# Substitutions in a nanobody against zebrafish NUDT18

The target was the 8-oxo-dGDP phosphatase NUDT18 from Danio rerio.

Target sequence: MDSQSSILEENLEKILRGEGLEFDSVAEQVDPVTLRKNVCYIVGAVIFNSKEEVLMVQEAKRECYGRWYLPAGRMEECESILEALQREVREEAGIDCQPITLLLVQEQGPRWVRFIFLAEETGGSLKTTAEADDESLQAHWWDRKSPLPLRAHDILSLIDAGLKYRRNPWFPVTQPVDFPCHVVCQRLFLTFISSRADADDRLWLLMSNNNTSHHPRLPIVVSFRTYISKAVSKLIEDCMPSSYISVHIRGILGVQHNGRIPGKTDGICFNTLVLLENTEEGAEIGSPPSLETDCYRWQEVTNQGLKAKIIERIKDGSVLPFQSL

Starting nanobody, numbered sequentially along the chain: QVQLQESGGGLVQAGGSLRLSCTTSGFFFSTYSMSWFRQAPGEEREFVGAIQGSGRQTDYADSVEGRFTISRDNAKNTFYLQMNSLKTEDTAVYYCARDIWHYSAGLTEEYFDYWGQGTQVTVSS

The predicted pose of the binder on its target:
């Protein structure tokens, strides 16, 4: 009986469902990140009313005074991501909300991450000009057609993503889960698929050969001096002949964060789905890239149910979008 | 090298039908969502429709819903646009594109990293 293989498969299932896992270790001597010192997390909300008008706030800041934007703001110490979202919507728009799902995670280098949510109104009342303050001047439902002076046009694609998801969801509800993490990192669902017309697809996962664990674990890469997409590329360059390998970050299966202890639990772990393609002309078809290190190994997924679930997520694109700006 | 090539365009009378093909090479086709766009002279490029890598789900612009159908044949690395009940306003150059942001269905052109050269569709009255 191999109880460690059963544990691995159970953990893979949890990640696919967006449940997360205990964050138990990374490479040693990585200093914790600290919110508002070396990381900045932004939350933003897309909220529609019954007419599919979107909640907008009028900016009070001098640089963009009178311009309109989504409710959005910086996370504060000791908040969860969801608490930060609800606080910002209440402060800027006067609206209570319930988060439905993450729509998009954006990053601009290692210090800046933005979480965009689809949410629904659950109470409160729109902020009026009589209630104007340093947070915002007022809030309004925008029909998405009338002229409105926007602070920036980046929100138009976010609003469209929210509308599309609401009408026809293409990935499972994905919300941050309450797990502490001390660094900004990714747990990699790093996949290789061999596909042949006359045979079933074969699926491989990259696994860590970690001496501190008695069962295989998914690789973890830390992002503290480079943006998230580059950290994956760096791992690939370090462990395999990368000149013929295309790396595709397909998206995020889950987000883990806790924030309860400033300077200790201010990190975020993304459970990231990555697909590799070997583009070398004449390369052996059906084999994953050779590894140039013993720190990792390829593990074929032989459980047919689990294999089918993972391949389906890849082929359907059923993952939370992830964007480097 | 990733390549996308449209074919099947031409002249057709209003009310007619036409089928476009986009043949692909240089990448693992079945793992990518693919989309059709179109551009009439003097206008911005417009989303037409999209299909998931598996072929399980499609999405269409309101202006073509019910008249156009997207399908794919992953064994041939090809996907198609079947256009029925064509109108003169369907006249445009039609492009296929590969989606880098998992089934983004035309949210913005910046999420499509490779584009074909286009094929002209002209609908005469």
């Amino acid at each position: 009986m191999d109880s460690q293989s059963s544990i691995l498969e159970e953990n893979l299932e949890k990640i696919l469902r967006g449940e997360g896992l205990e964050f138990d270790s990374v490479a040693e001597q990585v200093d914790p990140v600290t919110l508002r010192k070396n990381v900045c997390y932004i939350v933003g909300a897309v909220i529609f009313n019954s007419k599919e008008e979107v909640l907008m706030v009028q900016e009070a800041k001098r640089e963009c005074y009178g311009r309109w934007y989504l409710p959005a703001g910086r996370m504060e110490e000791c908040e969860s991501i969801l608490e930060a979202l609800q606080r910002e919507v209440r402060e800027e728009a006067g609206i209570d909300c319930q988060p439905i799902t993450l729509l998009l995670v954006q990053e601009q280098g290692p210090r800046w991450v933005r979480f965009i949510f689809l949410a629904e109104e659950t109470g409160g009342s729109l902020k009026t000009t009589a209630e104007a303050d340093d947070e915002s001047l007022q809030a309004h439902w925008w029909d998405r057609k009338s002229p409105l002076p926007l602070r920036a046009h980046d929100i138009l694609s976010l609003i469209d993503a929210g509308l599309k998801y609401r009408r026809n969801p293409w990935f499972p509800v994905t919300q941050p889960v309450d797990f502490p993490c001390h660094v900004v990192c990714q747990r990699l669902f790093l996949t290789f698929i061999s596909s042949r017309a006359d045979a079933d697809d074969r699926l491989w996962l990259l696994m860590s050969n970690n001496n501190t664990s008695h069962h295989p674990r998914l690789p973890i890469v830390v992002s503290f001096r480079t943006y998230i997409s580059k950290a994956v590329s760096k791992l690939i360059e370090d462990c395999m002949p990368s000149s013929y390998i295309s790396v595709h970050i397909r998206g995020i299966l889950g987000v883990q964060h806790n924030g309860r202890i400033p300077g200790k639990t201010d990190g975020i772990c993304f459970n990231t789905l990555v697909l590799l393609e070997n583009t070398e002309e004449g390369a052996e078809i059906g084999s994953p890239p050779s590894l140039e290190t013993d720190c990792y190994r390829w593990q074929e997924v032989t459980n047919q149910g689990l294999k089918a679930k993972i391949i389906e997520r890849i082929k359907d694109g059923s993952v939370l979008p992830f964007q480097s700006l | 090298q990733v390549q996308l090539q449209e074919s099947g365009g031409g002249l057709v009378q209003a009310g007619g039908s036409l089928r476009l093909s986009c043949t692909t090479s240089g990448f693992f086709f079945s793992t990518y969502s693919m989309s059709w766009f179109r551009q009439a002279p003097g206008e911005e490029r417009e989303f037409v429709g999209a299909i998931q890598g598996s072929g399980r789900q499609t999405d269409y612009a309101d202006s073509v819903e019910g008249r156009f159908t997207i399908s794919r044949d992953n064994a041939k690395n090809t996907f198609y646009l079947q256009m029925n009940s064509l109108k003169t306003e369907d006249t445009a150059v039609y492009y296929c594109a590969r989606d880098i942001w998992h089934y983004s269905a035309g949210l913005t052109e910046e999420y499509f990293d490779y584009w074909g050269q286009g094929t002209q569709v002209t609908v005469s009255s």

Every structure, outcome and statement about binding here comes from computational prediction rather than measurement.

## 1. Q52->T

The substitution Q52->T, in CDR2, was strongly favored by the calculation. Glutamine had rested against target D316 and hydrogen bonded to its backbone, whereas threonine kept only the packing. In CDR1, S30 gained a hydrogen bond to target K315, T31 settled against that lysine, and F28 reached target D201. The shorter side chain may have let both loops seat more closely. This design became the parent.

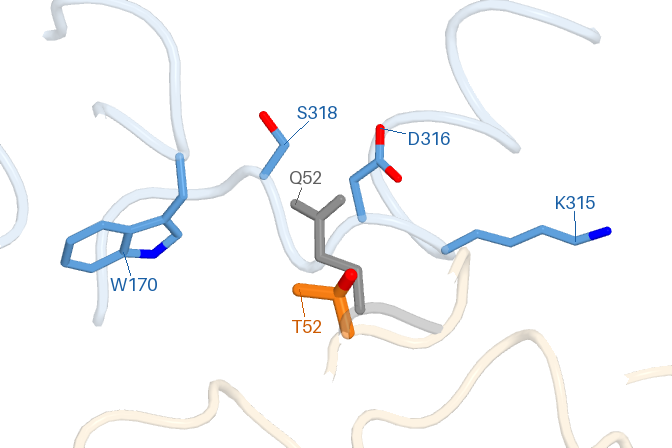
Q52->T, with the old side chain in gray, the new one in orange, and target W170, K315, D316 and S318 in blue. Each close-up shows one of several predicted models, with close polar atoms joined by dashes; only those that persist from model to model count as bonds in the text.

## 2. F27->L/Q57->Y

Combining F27->L in CDR1 with Q57->Y in CDR2 was predicted to be very harmful, and the parent was kept. Position 27 only grazed the target with either side chain. At position 57, tyrosine stayed against target W170 and reached D316, but gave up a hydrogen bond to the backbone of target N168. The recently gained CDR1 contacts with target K315 and D201 disappeared, although others formed. This design alone could not show which substitution was responsible.

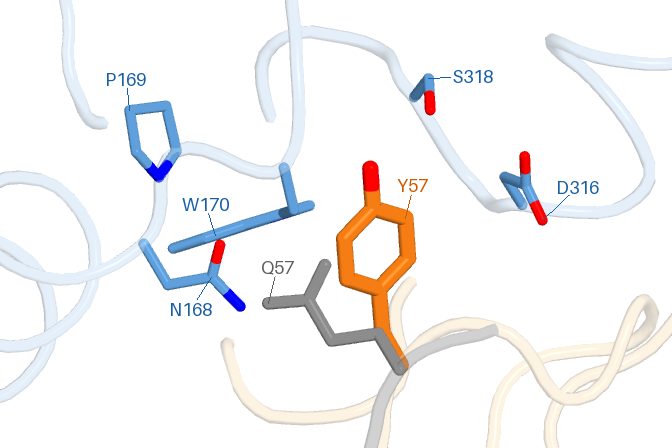
Q57->Y in the double substitution, beside target N168, W170 and D316.

## 3. T31->W/G53->K

The calculation strongly disfavored T31->W/G53->K, which was dropped. In the parent, T31 of CDR1 lay against target I314 and K315 and hydrogen bonded through its backbone to target R250, while G53 of CDR2 bonded backbone to backbone with K315. The variant could not be placed reliably on the target. Either bulky side chain might have obstructed such a close approach.

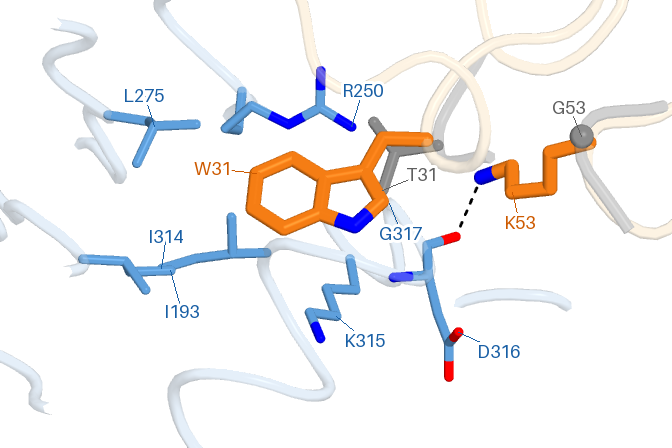
T31->W/G53->K near target R250, I314 and K315, with the parent superimposed on the new pose.

## 4. Q57->Y

On its own, Q57->Y was predicted to be harmless, but it offered no advantage and was not retained. Tyrosine again exchanged the hydrogen bond to target N168 for contact with D316, while this time CDR1 kept its hold on target K315. The large penalty in design 2 therefore probably came from F27->L, alone or in combination, although the faint contacts of position 27 did not explain why.

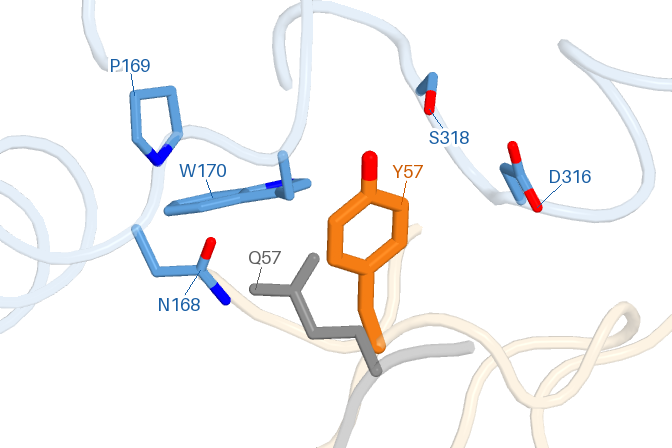
Q57->Y alone, with target N168, P169, W170 and D316.

## 5. Q57->R/A105->Y

The pair Q57->R/A105->Y was predicted to be helpful and was carried forward. Arginine lay along target N168 and W170, hydrogen bonded to the backbones of D316 and G317, and formed a salt bridge with D316. In CDR3, alanine had scarcely reached target K164, whereas tyrosine met target L104, A161, W170 and P321 and bonded to the backbone of L103. A positive charge suits an acidic neighbor and an aromatic ring suits a nonpolar patch, so either could have contributed.

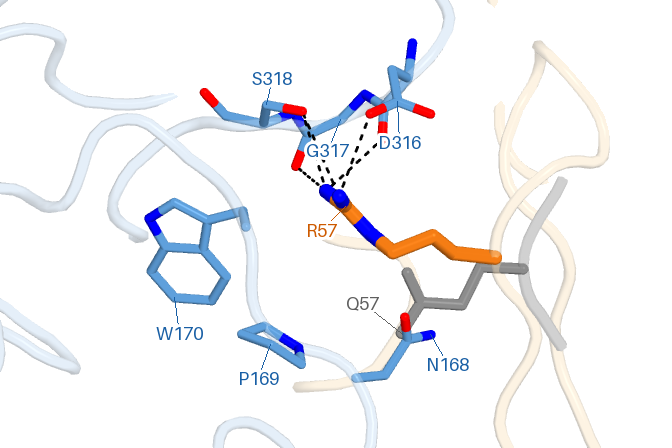
Q57->R among target N168, W170, D316 and G317.

## 6. H102->Q

H102->Q, in CDR3, was disfavored by the calculation, leaving the parent unchanged. Both side chains rested on target P321. Elsewhere, binder R56 lost its salt bridge with target E312, and binder R57 and W101 lost packing against target N168 and Q323, respectively. New contacts at the nanobody's N-terminus apparently did not compensate.

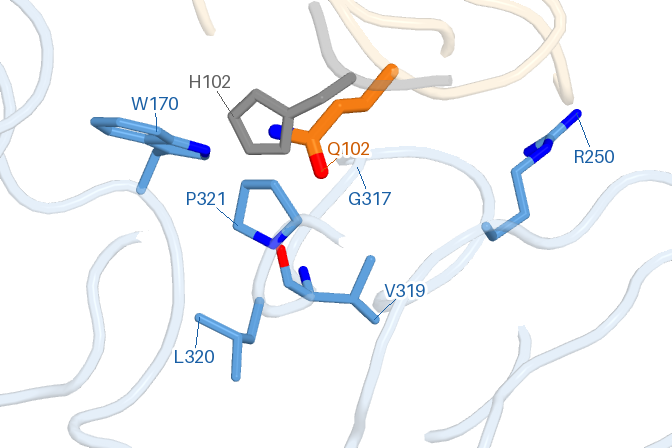
H102->Q near target R250, G317 and P321.

## 7. W101->Y

The calculation neither favored nor disfavored W101->Y in CDR3, so tryptophan stayed. It had spanned target L104, P321, F322 and Q323 and hydrogen bonded to the F322 backbone. Tyrosine retained only the packing against P321 and F322, suggesting that an aromatic ring over these residues supplied most of what the position needed.

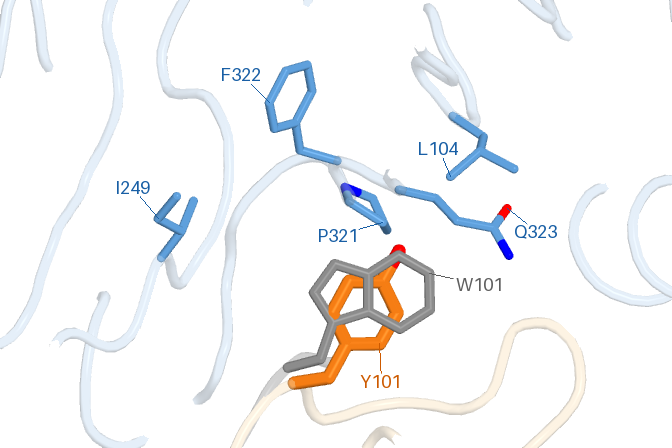
W101->Y with target L104, P321, F322 and Q323.

## 8. H102->G

H102->G was favored by the calculation and entered the parent. The side-chain contact with target P321 gave way to a hydrogen bond between the glycine backbone and that of target R250. Nearby, binder Y103, Y105 and L107 gained contacts with target G317, K164 and S157, respectively. Glycine's small size and flexibility may have allowed a CDR3 conformation less accessible to histidine or glutamine.

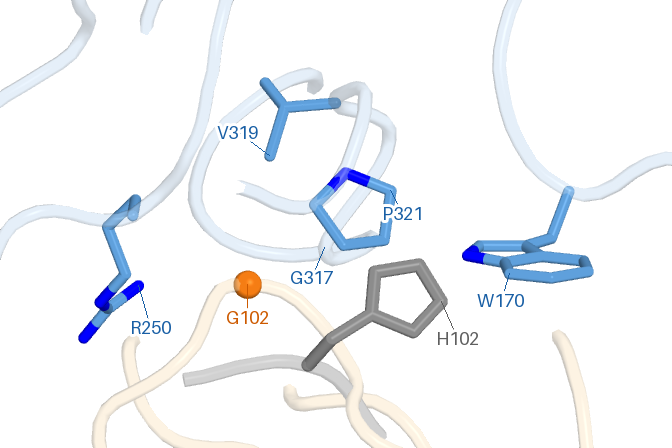
H102->G beside target R250, G317 and P321.

## 9. Y103->G

At the next position, Y103->G was predicted to be harmful and was set aside. Tyrosine had packed against target W170 and G317, but glycine only brushed D316 and G317. Binder R57 and W101 also lost hydrogen bonds to the target backbone. Although binder D59 gained a salt bridge and G102 another hydrogen bond, the aromatic packing was apparently worth more than added flexibility here.

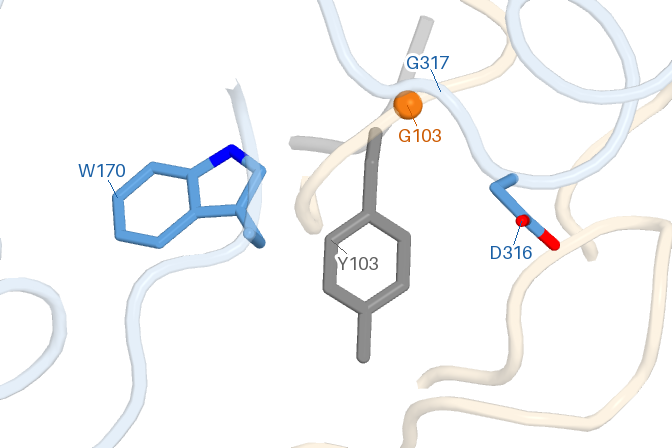
Y103->G with target W170, D316 and G317.

## 10. T31->D

T31->D, in CDR1, was strongly disfavored by the calculation and was discarded. Threonine had sat against target I314 and K315, and with aspartate no dependable arrangement of the complex emerged. Despite the nearby target K315 and R250, a carboxylate would probably have had to shed its water among nonpolar side chains, which is costly.

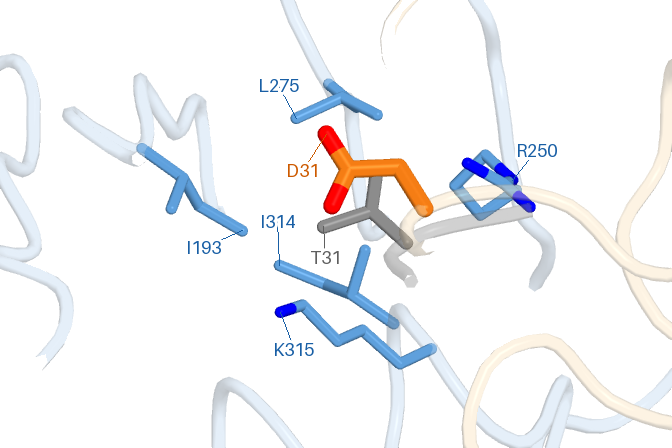
T31->D near target I193, R250, L275, I314 and K315.

## 11. T31->I

The calculation favored T31->I, which became part of the parent. Isoleucine preserved the backbone hydrogen bond to target R250 and the contacts with I314 and K315, and it also reached target I193 and L275. Like threonine it branches at the beta carbon, but it is larger and nonpolar. Better filling of this hydrophobic pocket seemed to outweigh the loss of hydrogen bonds from binder S30 and Y32 to target K315 and E277.

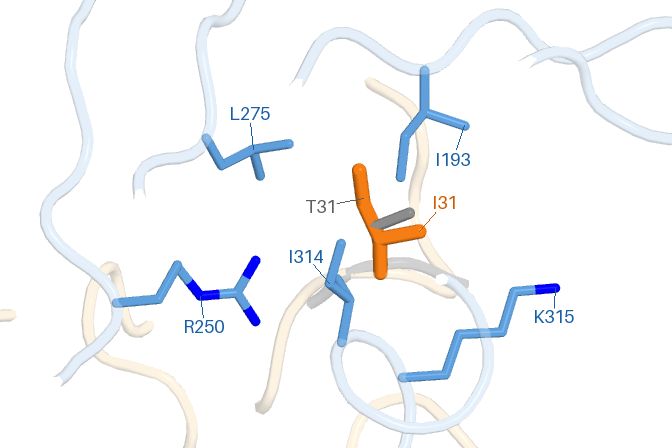
T31->I among target I193, L275, I314 and K315.

## 12. Y32->N

The adjacent CDR1 substitution Y32->N was predicted to be very harmful, so the parent stood. Tyrosine had hydrogen bonded to target H248 and lain against H248 and L275, whereas asparagine made no lasting contact. The nanobody shifted, and its W101 lost contacts with target R250 and P321. Asparagine can form hydrogen bonds, but it probably lacked the reach and flat surface to hold CDR1 in place.

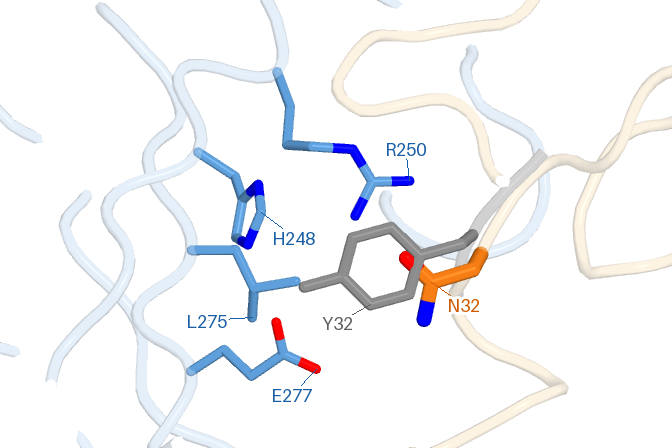
Y32->N with target H248, R250, L275 and E277.

## 13. Y105->L

Y105->L, in CDR3, was disfavored by the calculation and was not kept. Tyrosine had rested against target A161 and W170, while leucine only skimmed K164 and W170, much as alanine had hardly reached the surface. Hydrophobicity alone thus seemed insufficient without the length of the ring. This supported a contribution from Y105 in design 5 without establishing one for R57.

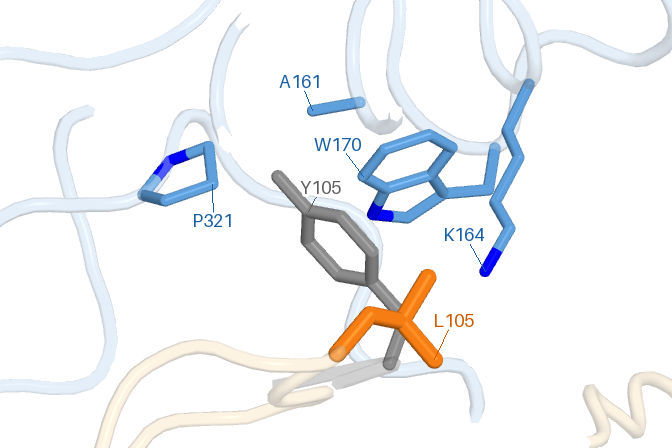
Y105->L beside target A161, K164, W170 and P321.

## 14. G53->D

The calculation strongly disfavored G53->D in CDR2, and glycine was retained. The parent's backbone hydrogen bond to target K315 had held this position close to the surface, and the variant gave no trustworthy complex. Since design 3 had fared similarly with lysine here, crowding or backbone strain seemed likelier than the sign of the charge, although that design also carried T31->W.

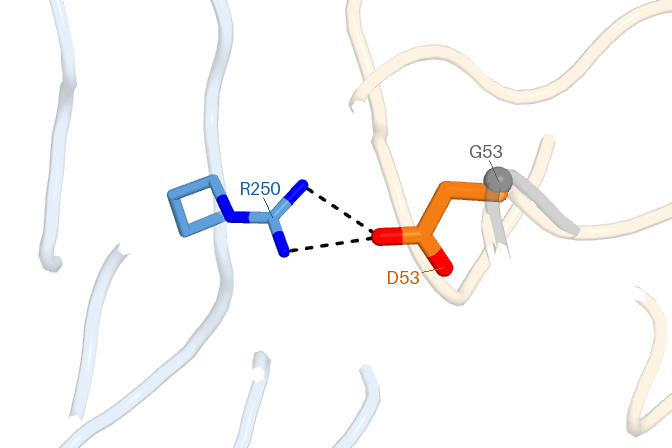
G53->D and target R250, with the parent superimposed on the new pose.

## What the predictions favor against NUDT18

The best overall was design 11, which carried T31->I/Q52->T/Q57->R/H102->G/A105->Y and was strongly favored over the starting nanobody, with a confidently predicted interface.

Its sequence: QVQLQESGGGLVQAGGSLRLSCTTSGFFFSIYSMSWFRQAPGEEREFVGAITGSGRRTDYADSVEGRFTISRDNAKNTFYLQMNSLKTEDTAVYYCARDIWGYSYGLTEEYFDYWGQGTQVTVSS

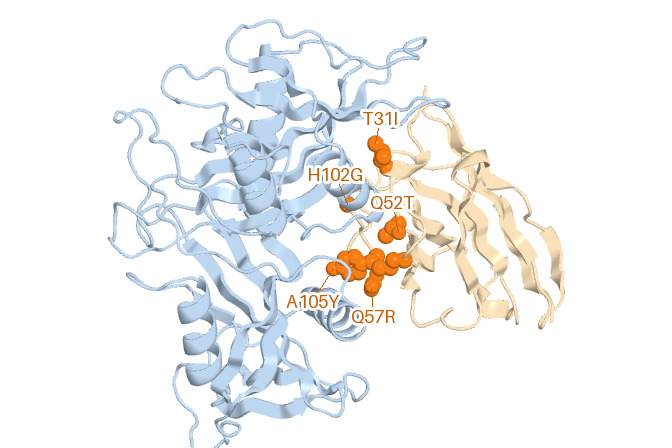
The final complex, with the target in pale blue, the nanobody in pale orange and the side chains that differ from the start as orange spheres.

In CDR1, the predictions favored a branched nonpolar residue at 31, facing target I193, L275 and I314, and tyrosine at 32 against target H248. In CDR2, they favored a compact threonine at 52 and glycine at 53, close to target K315 and D316. Binder R56 complemented the acidic target E312 and D316, while position 57 accepted several long side chains beside target W170.

In CDR3, they favored glycine at 102, bonded to the backbone of target R250, with aromatic residues around it: tryptophan or tyrosine at 101 over target P321 and F322, and tyrosines at 103 and 105 against target W170. They argued against aspartate at 31 or 53, glutamine at 102, loss of the rings at 32, 103 or 105 and, less directly, leucine at 27.